The nanobody covers a patch of Alba, a DNA/RNA-binding protein from TACK group archaea, where helical surfaces meet neighbouring loops. Every structure and change in binding described here is computed, with nothing measured at the bench.

Target: MLSEQRRVTVGNKPLSNYIALVSTFLSQGVKEVVIRGKGENISKAVDLYNILHRRLGDYLKLTNVSIGTERVGGRAVSYIEITLQRTY

Starting nanobody: QVQLQESGGGLVAAGGSLRLSCAASGNLSSLAYLGWYRQAPGKERELVASIIGDILPLYADSVKGRFTISRDNAKNTVYLAMASLKPEDTAVYYCAADTSTRAAKYAKTGAGVAYWGQGTQVTVSS

Structure prediction before any mutation:
């Protein structure tokens, strides 16, 4: 289970940090990565996906996009989850 | 069309280090797949290390922690830093490249990889 999927929650660090993290997971044999972004970090999560897609092409396949809200301290916060799967 | 030329091979004692270089004649940044392969006498060619999409290094289990692949697009050069060398690392080492990440599909054998160097000999003495 752990080696099959990893979650990357995008926060305030530079995108290069998240690119390196995803790269590390993939090089360790992780087959599926879920990029998660909430509130103001939704666009940054999409930016991370766009960079990975541009660089890795067919190596990663977009298999799911989930959008919605979650409660944080009783306040609704929008989110996105982008699921990428290794094709080889 | 891309031409690849390896250099930096030689004789080294076990436990030693070498750095291989691969000079590309074309624009290295247009190559979405870069790899180092090796072939020992009597064995099939095998993947040693690769970089996919300029961001994803992958390594054979036999070299993880000892070898590091890197690229320098400004110098049009791919490197393989080899440390803690063992006699079983003795082989001809080949630089390989492709414009498509699809080359990674058969990366372990190198099937479908378009561009290959002529190879450089690495010999690790016991």
């Amino acid at each position: 289970m752990l080696s099959e999927q990893r979650r990357v929650t995008v926060g305030n660090k530079p995108l290069s940090n998240y690119i390196a993290l995803v790269s590390t997971f993939l090089s360790q044999g992780v087959k599926e990565v879920v990029i998660r972004g909430k509130g103001e970090n939704i666009s940054k999560a999409v930016d991370l996906y766009n960079i990975l897609h541009r660089r890795l092409g067919d190596y990663l396949k977009l298999t799911n996009v989930s959008i919605g809200t979650e409660r944080v301290g009783g306040r609704a916060v929008s989110y996105i989850e982008i699921t990428l799967q290794r094709t080889y | 069309q891309v031409q690849l030329q390896e250099s930096g091979g030689g004789l080294v004692a076990a436990g030693g280090s070498l750095r291989l270089s691969c000079a590309a004649s074309g624009n290295l940044s247009s190559l979405a797949y870069l790899g180092w392969y090796r072939q020992a006498p009597g064995k099939e060619r095998e993947l040693v290390a690769s970089i996919i999409g300029d961001i994803l290094p992958l390594y054979a289990d036999s070299v993880k922690g000892r070898f590091t692949i890197s690229r320098d697009n400004a110098k049009n050069t791919v490197y393989l830093a080899m440390a803690s060398l063992k006699p079983e690392d003795t082989a001809v080492y080949y630089c390989a490249a492709d414009t498509s990440t699809r080359a990674a599909k058969y990366a372990k054998t190198g099937a479908g990889v378009a561009y290959w160097g002529q190879g450089t000999q690495v010999t690790v003495s016991s």

Numbering is sequential along each chain, with no antibody scheme. The binder's CDR2 faces the target's helical Ile19, Ser23, Leu26, Arg55 and Leu56, while CDR3 reaches target loop residues Asp58 and Tyr88. Each mutant is made from the running best, initially the starting nanobody.

## L56F/L58I

Binder Leu56 lies against target Ser23, Leu26, Ser27, Leu56 and Tyr59, and binder Leu58 against Ser27. Does L56F/L58I raise, lower or preserve predicted binding?

It lowers it, and no reliable pose emerges. Phenylalanine may be too bulky for this enclosed spot, though either replacement could be responsible.

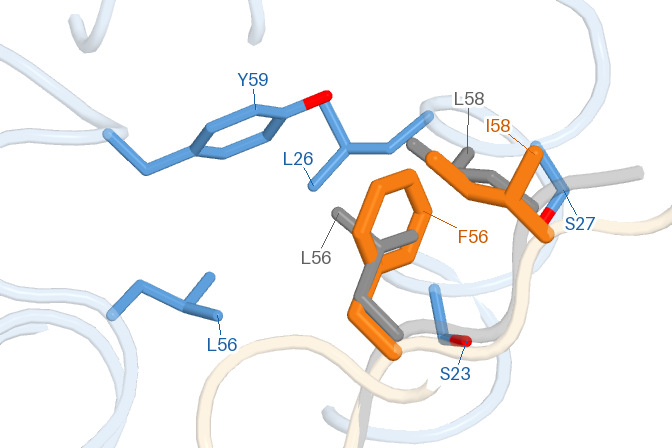
L56F/L58I near target Ser23, Leu26, Leu56 and Tyr59, with old side chains gray, new ones orange and target residues blue. Here and below, any dashes link polar atoms that lie close in one sampled model; the description keeps to bonds found in a majority of the models.

## I55K/R102T

Binder Ile55 touches target Ile19, Arg55 and Leu56, and Arg102 in CDR3 forms a salt bridge with target Asp58. After I55K/R102T, how does predicted binding compare?

It is far worse, with no dependable placement. Lysine would bring positive charge near target Arg55, and threonine cannot keep the salt bridge.

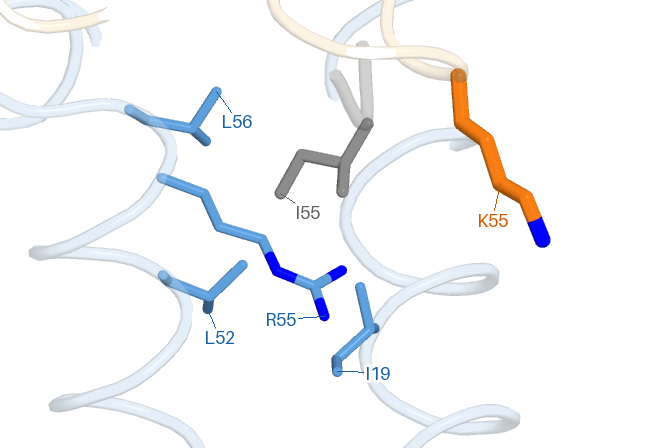
I55K beside target Ile19, Leu52, Arg55 and Leu56.

## G53M/R102E

Binder Gly53 grazes target Arg55 and Leu56, while Arg102 pairs with Asp58. Does G53M/R102E destabilize the modelled association?

Yes, greatly, leaving the pose uncertain. Glutamate may repel target Asp58, but methionine's share is unknown.

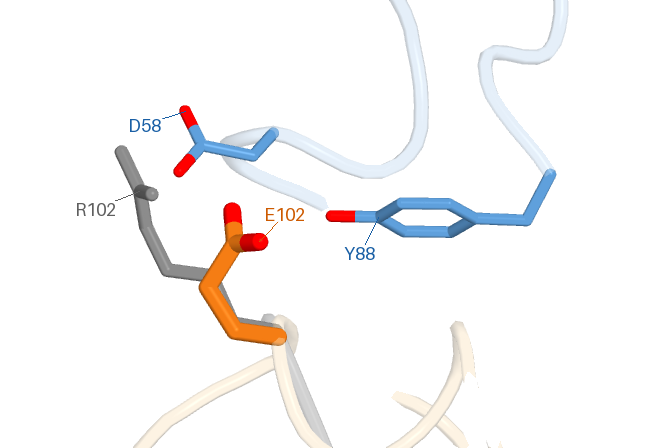
R102E, laid onto the earlier pose, near target Asp58 and Tyr88.

## G53W/P57W

Binder Gly53 and Pro57 only brush the target, at Arg55/Leu56 and Ser23/Ser27 respectively. Does G53W/P57W raise, lower or preserve predicted binding?

It raises it, and this becomes the running best. Trp53 rests on target Arg55 and hydrogen-bonds to its backbone, while Trp57 merely skims Ser23. Binder Leu56 and Leu58 trade target Ser27 for Tyr88. Trp53 plausibly helps by covering the arginine, though it is not tested alone.

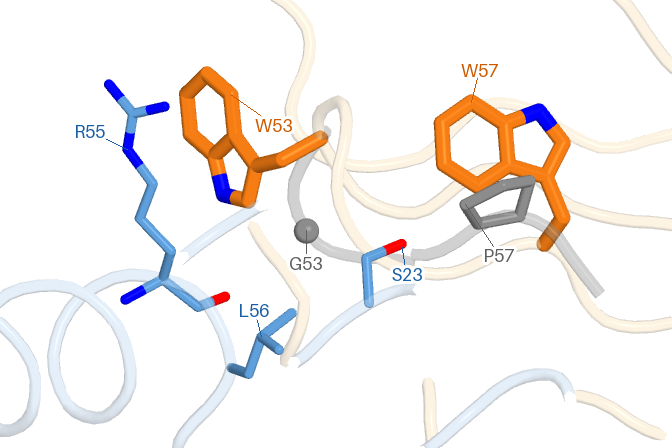
G53W/P57W beside target Ser23, Arg55 and Leu56.

## I52D/L56I

Binder Ile52 sits on target Leu56 and Tyr59, both shared with binder Leu56, which also meets Leu26 and Tyr88. How does I52D/L56I compare in predicted binding?

It does far worse, without a credible pose. Burying aspartate against nonpolar side chains is the likelier cost.

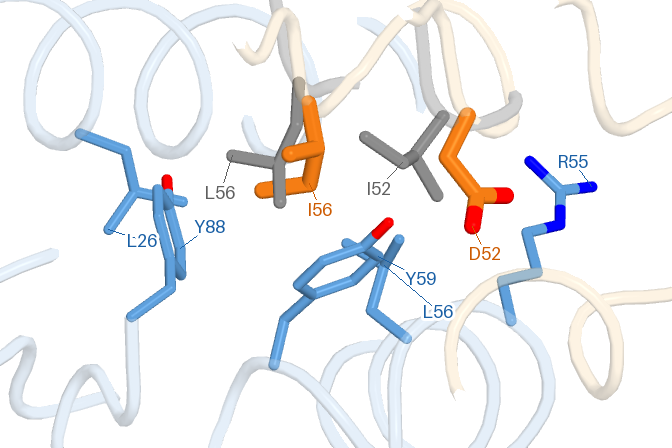
I52D/L56I near target Leu26, Leu56, Tyr59 and Tyr88.

## W53G/L56I

Binder Trp53 holds target Arg55, and binder Leu56 sits among the target's leucines and tyrosines. Does W53G/L56I make the computed complex less stable?

Yes, much less, and its arrangement is unresolved. Losing the tryptophan's contacts while reshaping a nearby side chain may be too much at once.

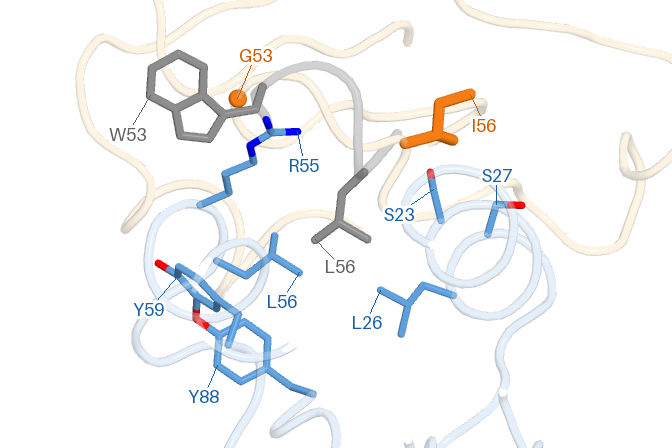
W53G/L56I near target Leu26, Arg55, Leu56 and Tyr59.

## L56F/R102H

Binder Leu56 contacts target Leu26, Leu56, Tyr59 and Tyr88, whereas Arg102 now only grazes Asp58. What does L56F/R102H do to predicted binding?

It lowers it sharply, with no trustworthy pose. Both phenylalanine mutants lose ground, which suggests crowding without proving it.

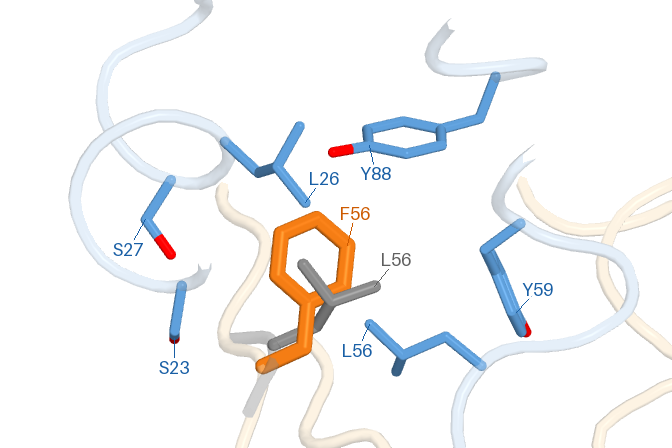
L56F among target Leu26, Leu56, Tyr59 and Tyr88.

## I55K/L56W

Binder Ile55 and Leu56 together span the target from Ile19 to Tyr88. How does I55K/L56W compare with the running best?

Predicted binding is far worse, and the nanobody finds no clear position. A charge and a large ring probably both fit poorly where compact hydrocarbons sat.

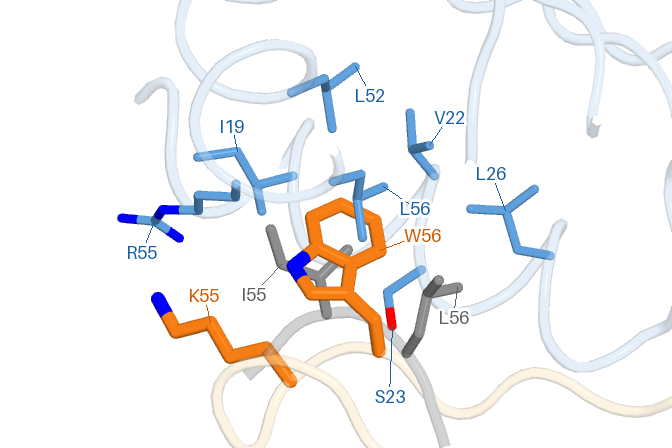
I55K/L56W near target Ile19, Leu26, Arg55 and Leu56.

## W53G/T101V

Binder Trp53 lies on target Arg55, and Thr101 in CDR3 on target Tyr59. Does W53G/T101V destabilize the modelled association?

No, stability is about the same, and the running best stays. Gly53 scarcely reaches the target, but Val101 meets target Leu56 and makes a backbone hydrogen bond to Tyr88. Binder Ala104 and Lys105 also reach Tyr88, so gains in CDR3 may offset losses in CDR2.

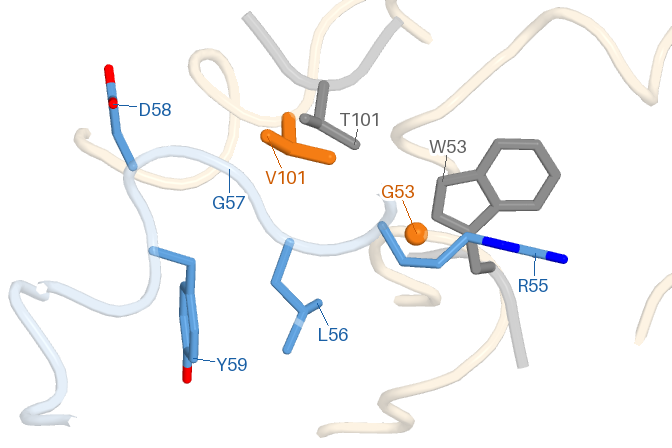
W53G/T101V near target Arg55, Leu56, Asp58 and Tyr59.

## I52L/I55L

Binder Ile52 touches target Leu56 and Tyr59, and Ile55 touches Ile19, Ser23, Arg55 and Leu56. Does I52L/I55L raise, lower or preserve predicted binding?

It lowers it. Binder Leu52 keeps both partners, but Leu55 loses its packing against target Ile19 and Ser23, though its backbone still bonds to the serine. Side-chain shape seems to matter even at equal size.

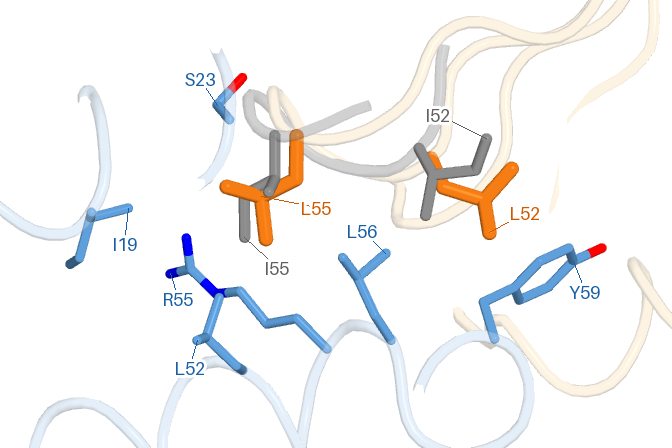
I52L/I55L beside target Ile19, Ser23, Leu56 and Tyr59.

## I55N/L56I

Binder Ile55 reaches target Ile19, and binder Leu56 reaches Leu26, with both touching target Leu56. After I55N/L56I, how does predicted binding compare?

It is far worse, with no settled pose. Polar asparagine is probably a poor partner for this greasy surface.

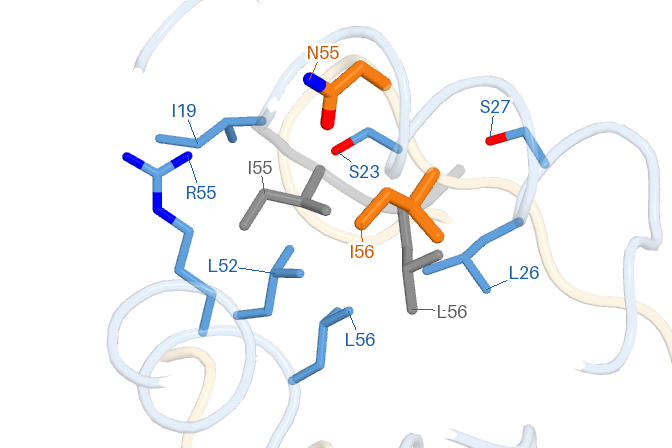
I55N/L56I near target Ile19, Ser23, Leu26 and Leu56.

## Y33K/I55V

Tyr33 in the binder's CDR1 brushes target Tyr59, while Ile55 extends to target Ile19. Does Y33K/I55V make the computed complex less stable?

Yes, it does. Lys33 gains packing and a hydrogen bond with target Tyr59, but Val55 no longer packs against Ile19 or Ser23, and binder Leu56 loses Tyr88. Valine may simply be too short.

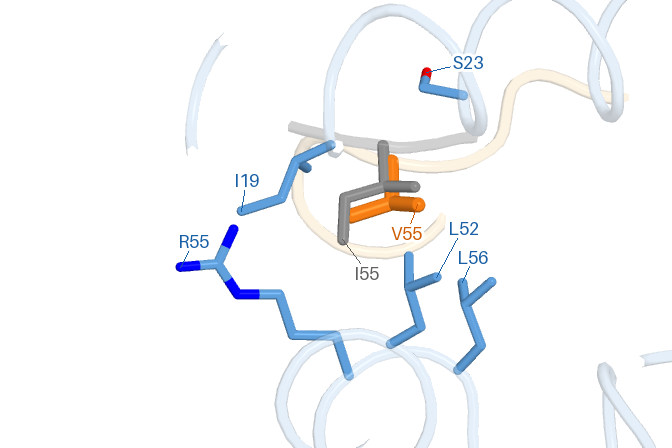
I55V beside target Ile19, Ser23, Arg55 and Leu56.

## L56I/L58V

Binder Leu56 and Leu58 share target Tyr59 and Tyr88, with the former also on Leu26 and Leu56. What does L56I/L58V do to predicted binding?

It raises it, and both replacements are carried forward. Ile56 keeps the same partners and Val58 keeps only target Tyr88, so the contacts do not explain the gain. The earlier losses with L56I evidently depend on the accompanying replacements.

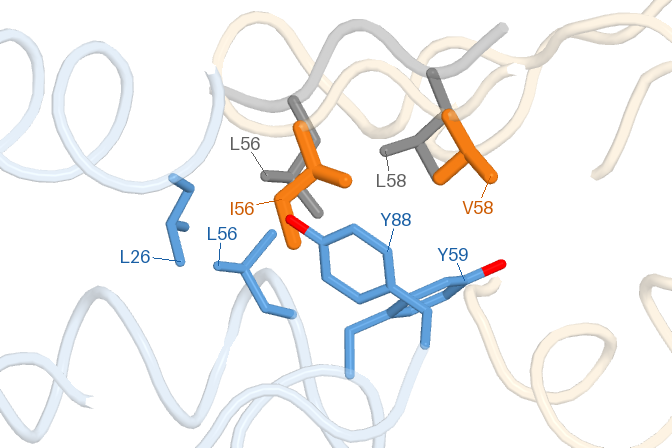
L56I/L58V among target Leu26, Leu56, Tyr59 and Tyr88.

## Y33D/I52H

Binder Tyr33 skims target Tyr59, while Ile52 rests on that ring and on target Leu56. How does Y33D/I52H compare in predicted binding?

It does far worse, yielding no convincing pose. As with I52D, polarity at binder position 52 is a suspect, though Asp33 may contribute.

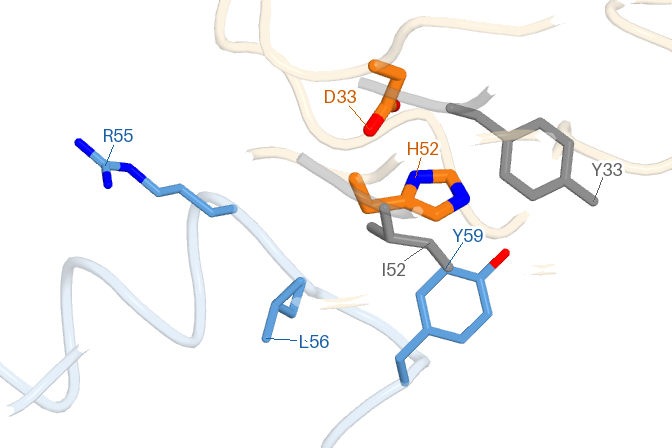
Y33D/I52H near target Arg55, Leu56 and Tyr59.

## T101V/A103G

Binder Thr101 touches target Tyr59, and Ala103 has no consistent partner. Does T101V/A103G destabilize the modelled association?

No, it becomes more stable, giving a new running best. Val101 meets target Leu56, Gly103 brushes Asp58 and Tyr59, and binder Ala104 gains Tyr88. Swapping a hydroxyl for a methyl probably suits the leucine, and glycine may let the loop settle closer.

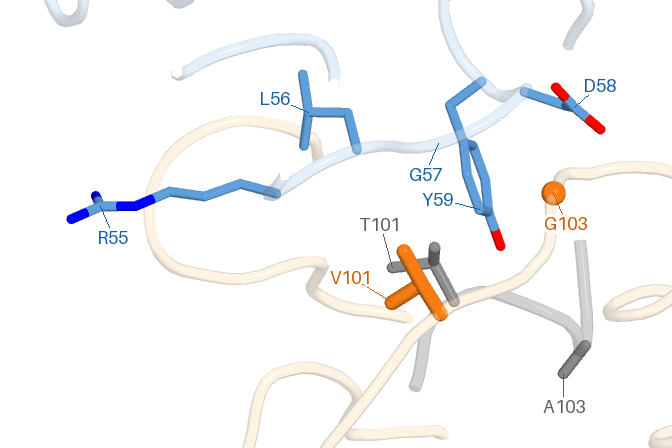
T101V/A103G near target Leu56, Asp58 and Tyr59.

## I56K/A107M

Binder Ile56 nestles among target Leu26, Leu56, Tyr59 and Tyr88, and Ala107 grazes Tyr59. Does I56K/A107M raise, lower or preserve predicted binding?

It lowers it greatly, and the pose becomes doubtful. Burying lysine in this hydrophobic cluster is the likely penalty, though methionine's effect cannot be separated.

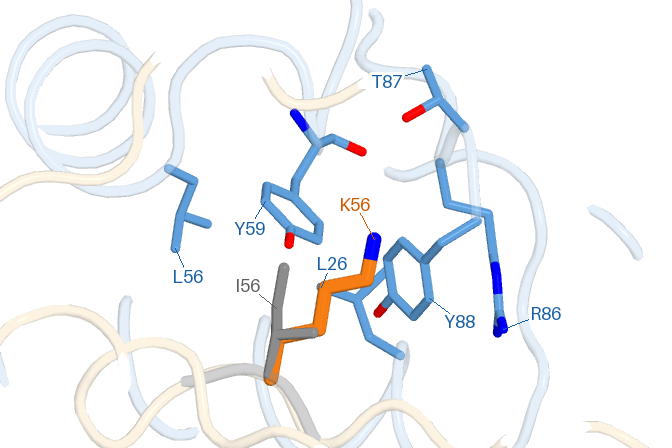
I56K, laid onto the earlier pose, among target Leu26, Leu56, Tyr59 and Tyr88.

## G103V/A104G

Binder Gly103 lightly meets target Asp58 and Tyr59, while Ala104 lies against Tyr59 and Tyr88. After G103V/A104G, how does predicted binding compare?

It is far worse. Val103 packs against target Asp58 and Tyr59, and binder Arg102 adds a backbone hydrogen bond to Tyr59. However, Gly104 makes no lasting contact and Val101 leaves target Leu56, suggesting the loop shifts out of a better fit.

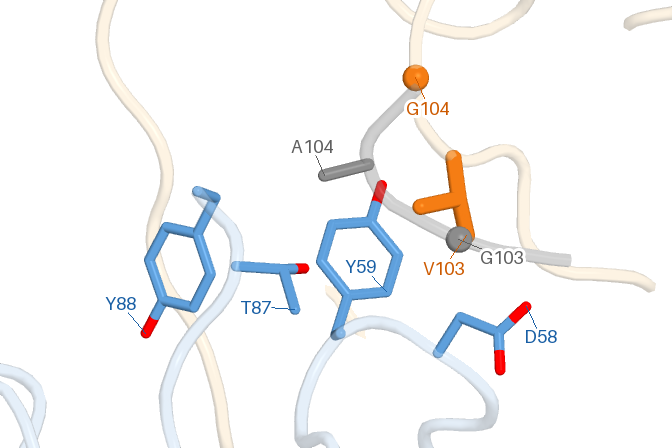
G103V/A104G near target Asp58, Tyr59 and Tyr88.

## What Alba asks of a binder

The best design overall carries G53W/L56I/P57W/L58V/T101V/A103G. It is predicted to bind far better than the start, with moderate confidence in its interface.

Final nanobody: QVQLQESGGGLVAAGGSLRLSCAASGNLSSLAYLGWYRQAPGKERELVASIIWDIIWVYADSVKGRFTISRDNAKNTVYLAMASLKPEDTAVYYCAADTSVRGAKYAKTGAGVAYWGQGTQVTVSS

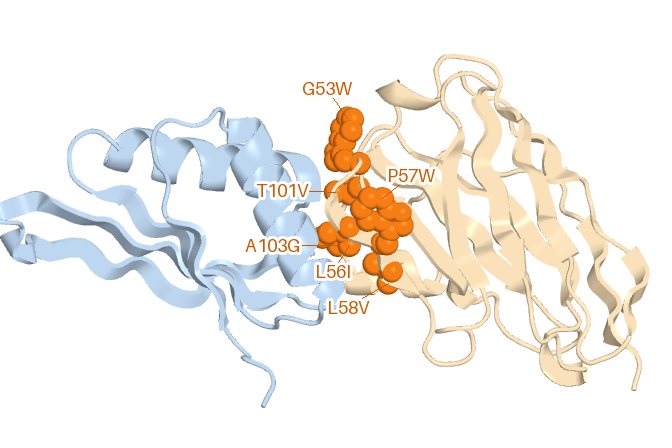
The final complex, with the target pale blue, the binder pale orange and side chains differing from the start as orange spheres.

The predictions favor compact, branched hydrocarbons around target Leu56, supplied by binder Ile52, Ile55, Ile56 and Val101. Ile55 also reaches target Ile19 and bonds to Ser23 through its backbone, while Ile56 spans Leu26, Tyr59 and Tyr88. At the edges, they favor binder Trp53 on target Arg55, Val58 on Tyr88, and small residues at 103 and 104, with Ala104 against both tyrosines. Binder Arg102 ends with a backbone hydrogen bond to target Asp58, and every mutant replacing it fares badly.

They disfavor polar or charged side chains at binder positions 52 and 55, leucine or valine at 55, and aromatic rings or lysine at 56. Because replacements always come in pairs, these preferences remain inferences about each position.